The target is a bacterial aspartyl protease, possibly a single domain of it. The binder, a nanobody, is modelled against a site of strands and loops where hydrophobic side chains lie among lysines.

Target sequence: MGITKVPLLVKNPAKPKKVFFAKFLVDSGATHTVVPSTELKKLGIRPQGTEDFLLADGKIISRKVGTALFEYKGIERGAPVLFGEKGDDLLLGIFTLEALGLSLDPLKRKLYKATLRI

Starting nanobody: QVQLVESGGGLVQAGGSLRLSCTASGYTFDDYIGAWYRQAPGKERELVAAILWSGEKIYADSVKGRFTISRDNTKNTVSLQMDSLKPEDTAVYYCNALRENDGGVSAEDFWGQGTQVTVSS

The two are predicted to dock like this:
């Protein structure tokens, strides 16, 4: 089992009573957490812009981005979110990992609470 | 290794009820998330209900008010009470458990084999 999934609640900062629950695949190569566009719209999260992303195969794509709250075991933090299109994986990206105070051990492929680092 | 065994599926008429049960064997879960997913022919697998480590319950909009998820940690059992069943609820239902791994930060994913639920009109 070399792939780690993290159960998260996704919320709108302006309407935090609505939630989207999913299991996200941890991907240290991704900056942004990817959430289905349809689910972000149900939460009332509006796009705040478009960003270009470099894929592993060198292809560049454009996706809408916004801001979401992410909750893990009672810890709630805001982070950028990518509006996922059909076929995109639900990825947990570096911005959200760090906001939640989590780090991935790349050799063991496990998450751990981040230690103090400067 | 951990095995999840579903039971309670079958054929029922619209408006009827079924109770699905899922029991983990080979290990006792402490802090875990229990869930039920379903997949109808030609459709993607979708979340039906989840019960979080805190006891909080999450339901798909299509089943709110009709389905109830519950968990019995002493029996390692997650159940789904399905009332007021509709033909649209016809699917294979899968039990899912997310168990915390070392350190309590990430979860290991376990799936049952699935149980057929068919709701006739």
């Amino acid at each position: 089992m070399g792939i780690t999934k993290v159960p998260l609640l996704v919320k709108n900062p302006a309407k935090p009573k609505k939630v989207f629950f999913a299991k996200f695949l941890v991907d240290s190569g991704a900056t942004h957490t990817v959430v289905p566009s349809t689910e972000l719209k149900k939460l009332g999260i509006r796009p705040q812009g478009t960003e270009d992303f470099l894929l592993a195969d060198g292809k560049i794509i454009s996706r809408k981005v916004g801001t979401a709250l992410f909750e893990y075991k009672g810890i709630e933090r805001g982070a950028p979110v990518l509006f996922g299109e059909k076929g995109d994986d639900l990825l947990l990206g570096i911005f959200t990992l760090e906001a939640l105070g989590l780090s991935l051990d790349p050799l063991k492929r496990k998450l751990y609470k981040a230690t103090l680092r400067i | 290794q951990v095995q999840l065994v579903e039971s309670g599926g079958g054929l029922v008429q619209a408006g009827g009820s079924l109770r699905l049960s899922c029991t983990a064997s080979g290990y006792t879960f402490d802090d875990y998330i229990g869930a039920w997913y379903r997949q109808a022919p030609g459709k993607e697998r979708e979340l039906v209900a989840a019960i979080l480590w805190s006891g909080e319950k999450i339901y798909a909009d299509s089943v709110k008010g009709r389905f109830t998820i519950s968990r019995d940690n002493t029996k390692n059992t997650v159940s789904l009470q399905m009332d007021s069943l509709k033909p649209e609820d016809t699917a294979v239902y899968y039990c899912n458990a997310l168990r915390e791994n070392d350190g309590g930060v990430s979860a290991e994913d376990f799936w049952g084999q699935g149980t057929q639920v068919t709701v006739s009109s």

Nothing here is measured: structures and outcomes alike are computed predictions. Numbering runs sequentially along each chain, without an antibody scheme. Each mutant is built on the baseline, the best design so far.

## Mutant 1

I58V+V105L+A107S alters CDR2 and CDR3. Binder Ile58 rests on target Phe21, and binder Ala107 pairs backbones with target Lys5. Binder Val105 meets target Leu102, Leu111 and Tyr112, with a backbone hydrogen bond to Tyr72.

Predicted binding is essentially unaffected, so the baseline stays. Val58 adds target Val19, Ser107 bonds to the Lys5 backbone, and Leu105 keeps only Leu111. Gains and losses may cancel.

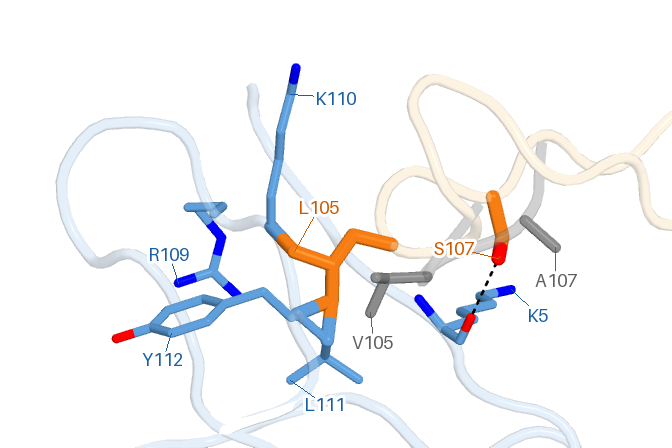
V105L+A107S near target Lys5 and Leu111, with old side chains gray, new ones orange and target residues blue. In every panel, a dashed line is a polar contact in that particular model; the text counts only contacts that most of the models share.

## Mutant 2

I58M+L98I replaces binder Ile58, on target Phe21, and binder Leu98, which lies against target Pro7 and Lys23.

Predicted affinity is down, and the pair is dropped. Met58 adds target Leu9 and Val19, but Ile98 loses Pro7, and binder Asp109 loses its salt bridge to target Lys5. Branching near the backbone may suit position 98 poorly.

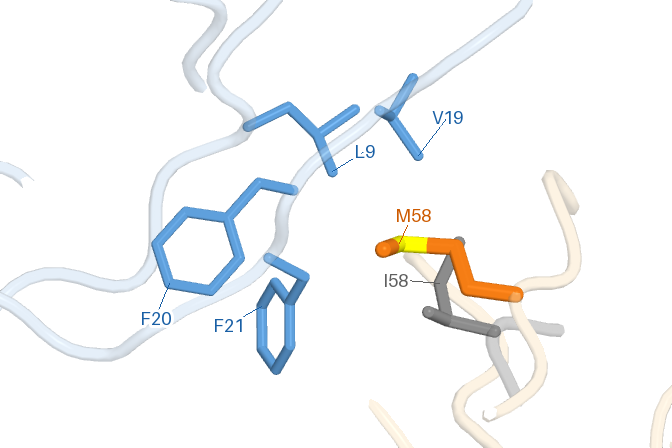
I58M beside target Leu9, Val19 and Phe21.

## Mutant 3

In W53L+G104F+S106G, binder Trp53 starts against target Pro7, Tyr72 and Lys73, Gly104 has no stable partner, and Ser106 touches target Leu111.

In the modelled complex, this change reduces affinity. Phe104 reaches target Lys110, Leu111 and Tyr112, but Leu53 disengages and Gly106 only grazes target Lys5. The new packing probably cannot repay what is lost.

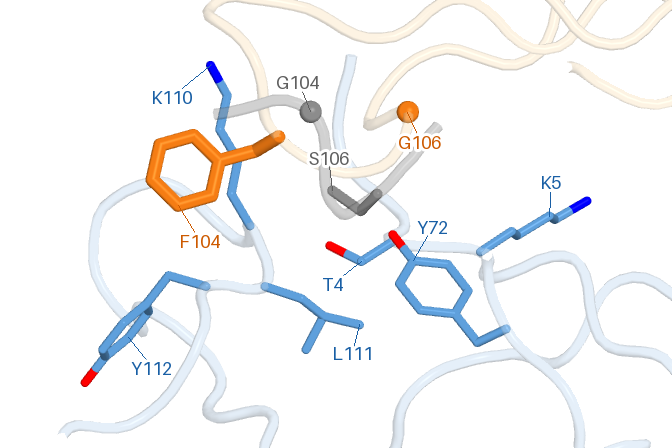
G104F+S106G near target Lys5, Lys110, Leu111 and Tyr112.

## Mutant 4

V105L+S106G changes two CDR3 neighbours that both touch target Leu111.

Binding holds about steady, per the model, and the baseline stands. Leu105 retains Leu111 but gives up its other partners, while Gly106 brushes target Lys5. The lost contacts seem to matter little in this pose.

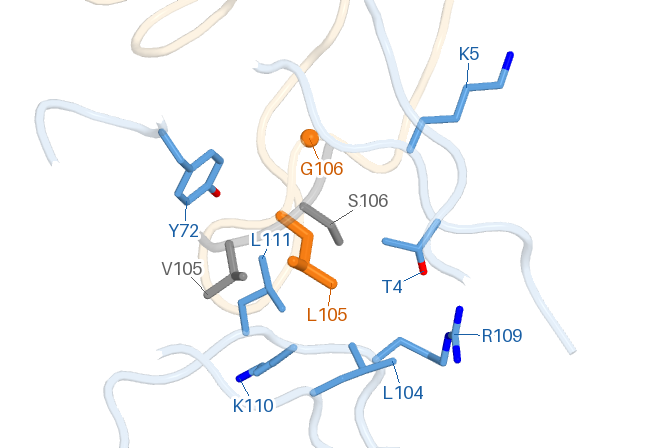
V105L+S106G near target Lys5, Tyr72 and Leu111.

## Mutant 5

L98P+V105L+D109G changes binder Leu98, on target Pro7 and Lys23, and binder Val105, by target Leu111. It also removes Asp109, the salt-bridge partner of target Lys5 and Lys23.

Predicted binding suffers badly, and no reliable pose emerges. V105L is tolerated in earlier mutants, so suspicion falls on proline's backbone constraint, the missing negative charge, or both.

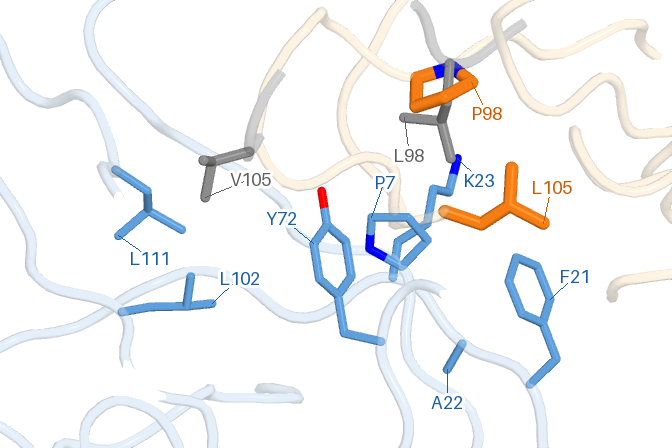
L98P+V105L overlaid on the baseline pose, near target Pro7, Lys23 and Leu111.

## Mutant 6

W53Y+E56Q+G104S replaces binder Trp53, spanning target Pro7, Tyr72 and Lys73, binder Glu56, grazing target Leu9, and the unengaged Gly104.

Predicted affinity is roughly flat, leaving the baseline unchanged. Tyr53 keeps only Lys73, Gln56 still grazes Leu9, and Ser104 meets target Lys110. A smaller aromatic ring may suffice at 53.

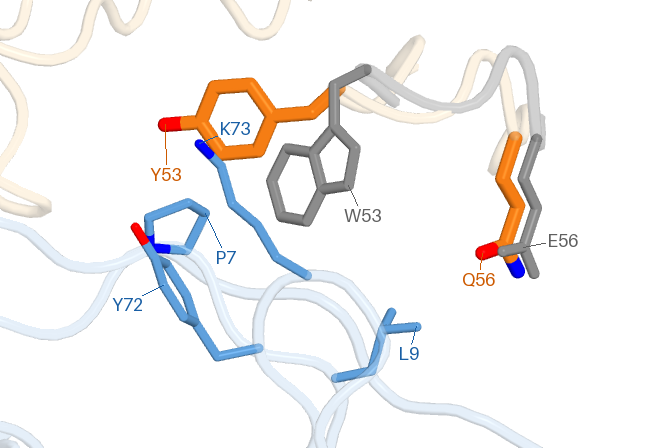
W53Y+E56Q near target Pro7, Leu9, Tyr72 and Lys73.

## Mutant 7

In A50S+D102Q+G104Y, binder Ala50 starts against target Phe21, binder Asp102 skims target Lys110, and Gly104 has no lasting contact.

The variant is computed to reduce affinity. Ser50 keeps Phe21, Gln102 disengages, and Tyr104 lies along target Lys108, Lys110 and Leu111, hydrogen-bonding to Lys108. These contacts do not readily explain the decline, though a hydroxyl beside Phe21 could be costly to bury.

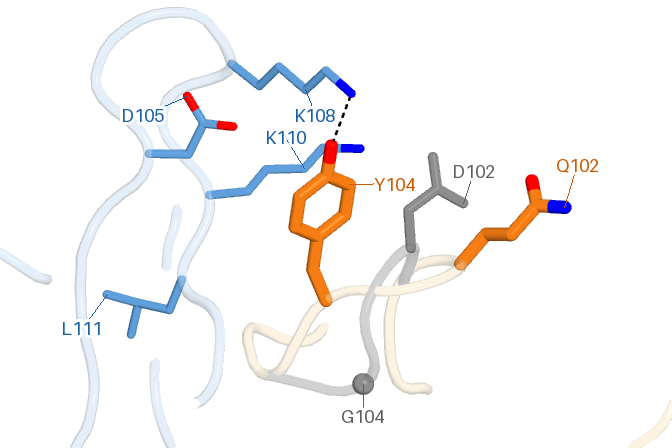
D102Q+G104Y near target Lys108, Lys110 and Leu111.

## Mutant 8

W53Y+S106V+D109Y alters the binder's tryptophan on target Pro7, Tyr72 and Lys73, its serine on Leu111, and its aspartate bridging Lys5 and Lys23.

Binding drops sharply, per the model, and the nanobody's placement becomes uncertain. With W53Y tolerated in mutant 6, the lost salt bridges are a plausible cause, although Val106 may contribute.

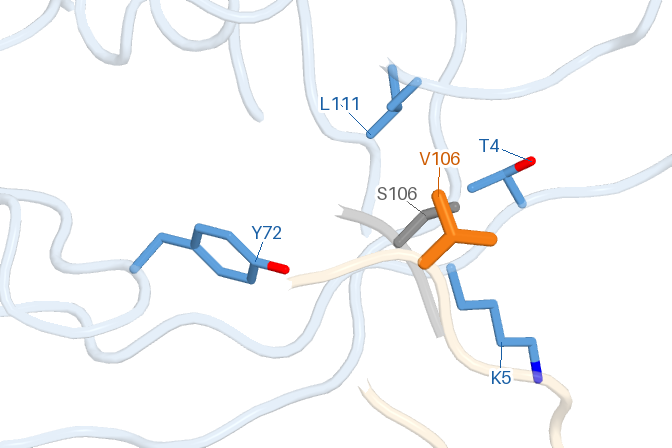
S106V overlaid on the baseline pose, near target Thr4, Lys5 and Leu111.

## Mutant 9

L98F+A107S revisits two CDR3 residues: Leu98, against target Pro7 and Lys23, and Ala107, paired with the backbone of target Lys5.

Predicted binding improves, and this mutant becomes the baseline. Phe98 spans target Lys5, Pro7 and Lys23, while Ser107 bonds to the Lys5 backbone. The pose shifts, moving binder Ile58 from target Phe21 to Val19 and parting binder Val105 from target Tyr72 and Leu102. A flat ring plausibly suits the proline and the lysines' hydrocarbon stems, though neither substitution is tested alone.

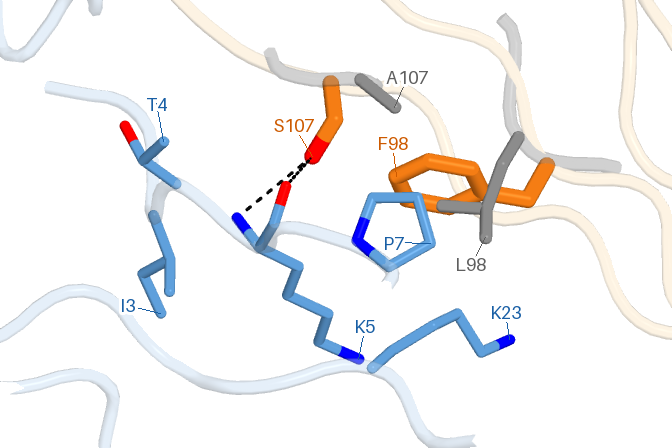
L98F+A107S beside target Lys5, Pro7 and Lys23.

## Mutant 10

A50L+D109Q enlarges binder Ala50, on target Phe21, and neutralizes binder Asp109, paired with target Lys5 and Lys23.

Predicted affinity is far down, with no dependable pose. Leucine may crowd Phe21, and glutamine cannot form salt bridges. Either could be responsible.

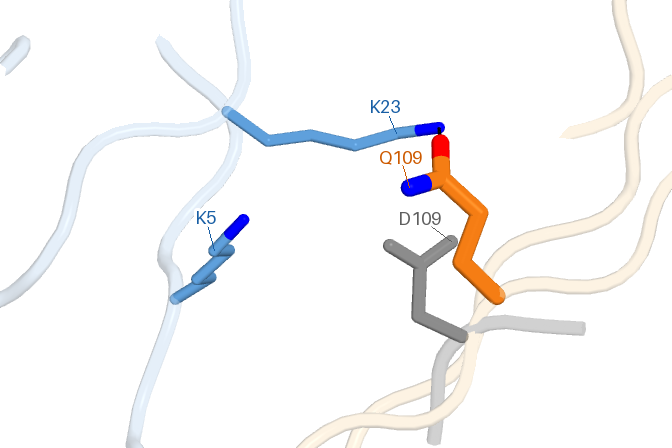
D109Q with target Lys5 and Lys23.

## Mutant 11

In E56Y+F98V+D102W, binder Glu56 starts near the like-charged target Glu71. Binder Phe98 covers target Lys5, Pro7 and Lys23, and binder Asp102 skims target Lys110.

For the complex, this is predicted to be a strongly affinity-reducing change. No trustworthy pose remains, but valine probably cannot cover the ring's footprint, and the two new aromatics may fit poorly.

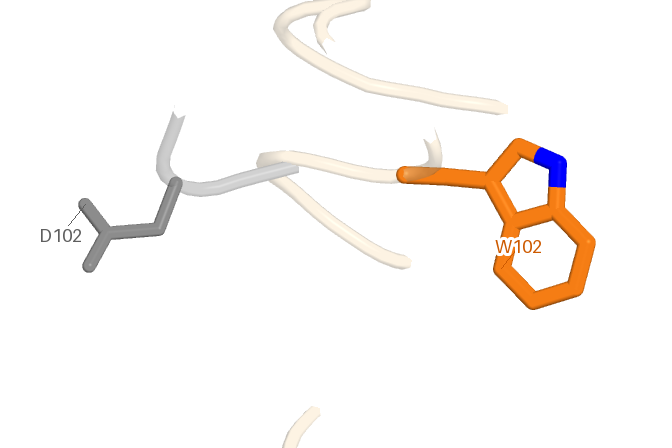
D102W overlaid on the baseline pose, with no target residue near enough to draw.

## Mutant 12

E56R+E100F+V105F replaces binder Glu56, near target Glu71, and binder Glu100, which hydrogen-bonds to target Tyr72 and pairs with Lys73. Binder Val105 by now only brushes target Lys108, Arg109 and Lys110.

Binding rises, per the model, and all three substitutions enter the baseline. Arg56 forms a salt bridge with target Glu71 and leans on Leu9, despite the nearby positive Lys11. Phe100 covers target Thr4, Val6, Pro7 and Tyr72, and Phe105 reaches target Thr4 and Val26. Binder Asp102 now supplies a hydrogen bond to Tyr72. Better charge pairing and more buried hydrophobic surface may both help.

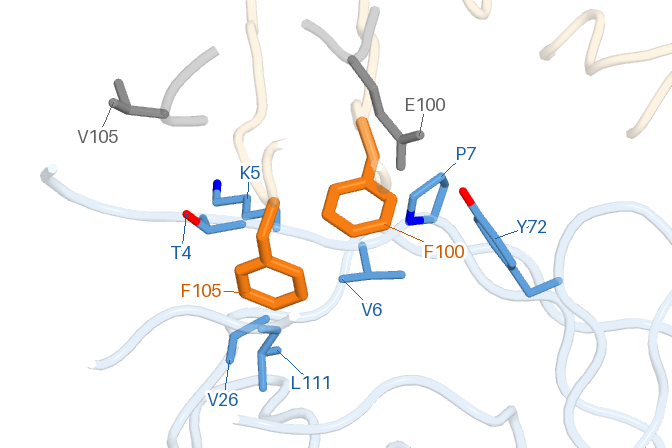
E100F+V105F near target Thr4, Val6, Pro7, Val26 and Tyr72.

## Mutant 13

F98I+D102A removes the binder's ring on target Lys5, Pro7 and Lys23, and its carboxylate bonded to target Tyr72.

Predicted binding suffers severely, and the model cannot place the nanobody with confidence. This echoes the earlier isoleucine and valine at 98, although losing the hydrogen bond may also matter.

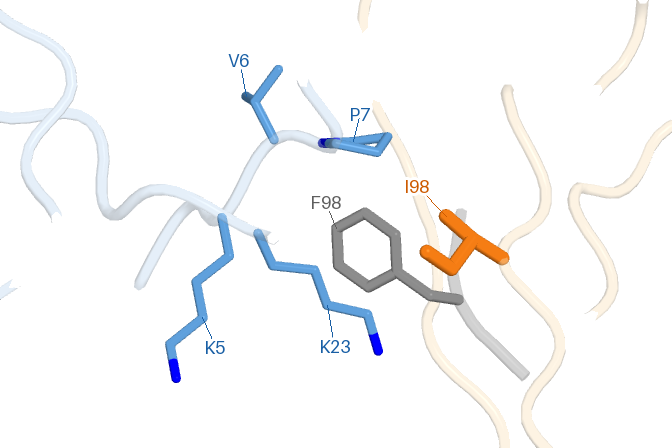
F98I with target Lys5, Pro7 and Lys23.

## Mutant 14

R56K+D102A+F105L changes the binder's arginine on target Glu71 and Leu9, its aspartate on Tyr72, and its phenylalanine on Thr4 and Val26.

Computed affinity is down. Lys56 keeps Leu9 without the salt bridge, Ala102 loses the hydrogen bond, and binder Asp109 lets go of target Lys5. Leu105 trades Val26 for target Ser103 and Leu104, with a backbone bond to Thr4. The lost polar pairings probably outweigh these gains.

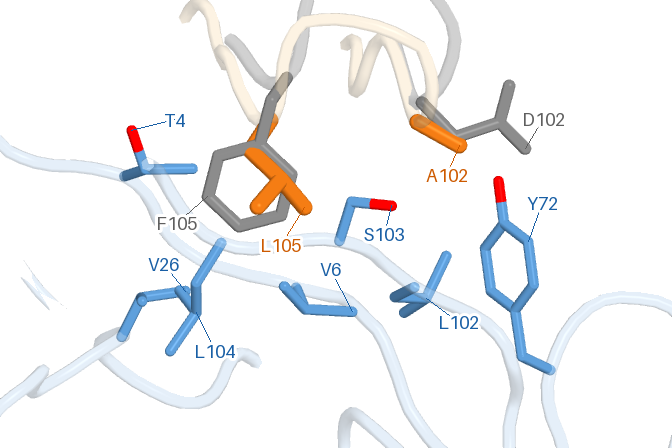
D102A+F105L near target Thr4, Tyr72, Ser103 and Leu104.

## Mutant 15

L52K+F98L+F105I alters three hydrophobic binder residues: Leu52 on target Leu9 and Phe21, Phe98 on target Lys5, Pro7 and Lys23, and Phe105 on target Thr4 and Val26.

The variant is expected to reduce affinity greatly, and its pose is unresolved. Burying a charge against Leu9 and Phe21 is likely costly, and removing two rings may compound it.

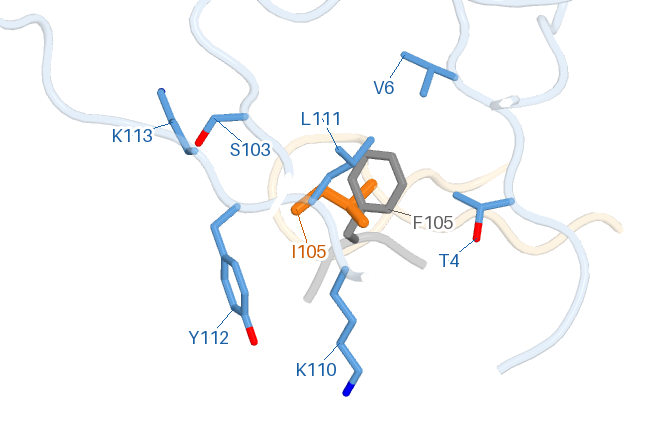
F105I overlaid on the baseline pose, near target Thr4, Val6 and Ser103.

## Mutant 16

In F100Y+D102P+S106P, binder Phe100 starts on target Thr4, Val6, Pro7 and Tyr72. Binder Asp102 bonds to that tyrosine, and binder Ser106 grazes Thr4.

Binding drops steeply, per the model. Tyr100 loses Pro7, Pro102 disengages, and Pro106 meets target Gly2, while binder Phe105 leaves target Thr4 and Val26. Two prolines may distort CDR3, though the added hydroxyl cannot be ruled out.

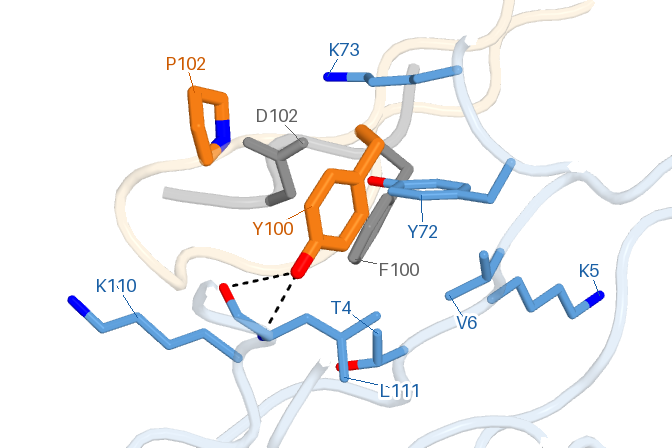
F100Y+D102P near target Thr4, Val6 and Tyr72.

## Mutant 17

K57L+I58V+G104I changes binder Ile58, on target Phe21, along with binder Lys57 and Gly104, which lack stable partners.

Predicted binding improves, and the substitutions are kept. Val58 touches target Val19 and Phe21, binder Trp53 adds target Leu9 and Glu71, and framework Leu47 regains Phe21. Leu57 and Ile104 make no lasting contact, and I58V also appears in neutral mutant 1, so the source of the gain is unclear and may be indirect.

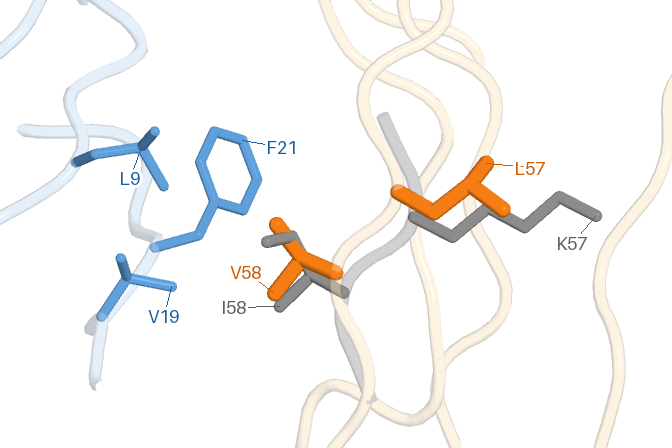
K57L+I58V near target Leu9, Val19 and Phe21.

## What the target favors

Mutant 17 is the best design overall, predicted to bind far better than the starting nanobody. It carries E56R+K57L+I58V+L98F+E100F+G104I+V105F+A107S.

Final sequence: QVQLVESGGGLVQAGGSLRLSCTASGYTFDDYIGAWYRQAPGKERELVAAILWSGRLVYADSVKGRFTISRDNTKNTVSLQMDSLKPEDTAVYYCNAFRFNDGIFSSEDFWGQGTQVTVSS

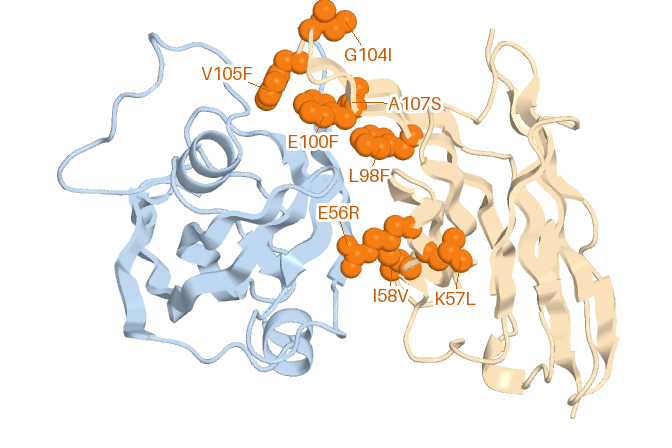
The final complex, with the target pale blue, the binder pale orange and substituted side chains as orange spheres.

The predictions favor phenylalanines in CDR3: binder position 98 over target Lys5, Pro7 and Lys23, position 100 against Val6, Pro7 and Tyr72, and position 105 among Val26, Leu97, Leu102 and Leu104. They also favor a nonpolar rim around target Phe21, formed by binder Ile33, Leu47, Ala50, Leu52 and Val58, with an aromatic at 53 nearby.

Around this core, the preferred design matches polar partners. Binder Asp109 pairs with target Lys5 and Lys23, binder Arg56 with target Glu71, and binder Asp102 with target Tyr72 and Lys73.

Because substitutions always come in groups, the cautions are inferences. The predictions disfavor replacing Asp109, putting isoleucine or valine at 98, adding prolines to CDR3, and placing polar or charged side chains against target Phe21. Extra contacts near target Lys110 and Leu111 bring no evident predicted benefit.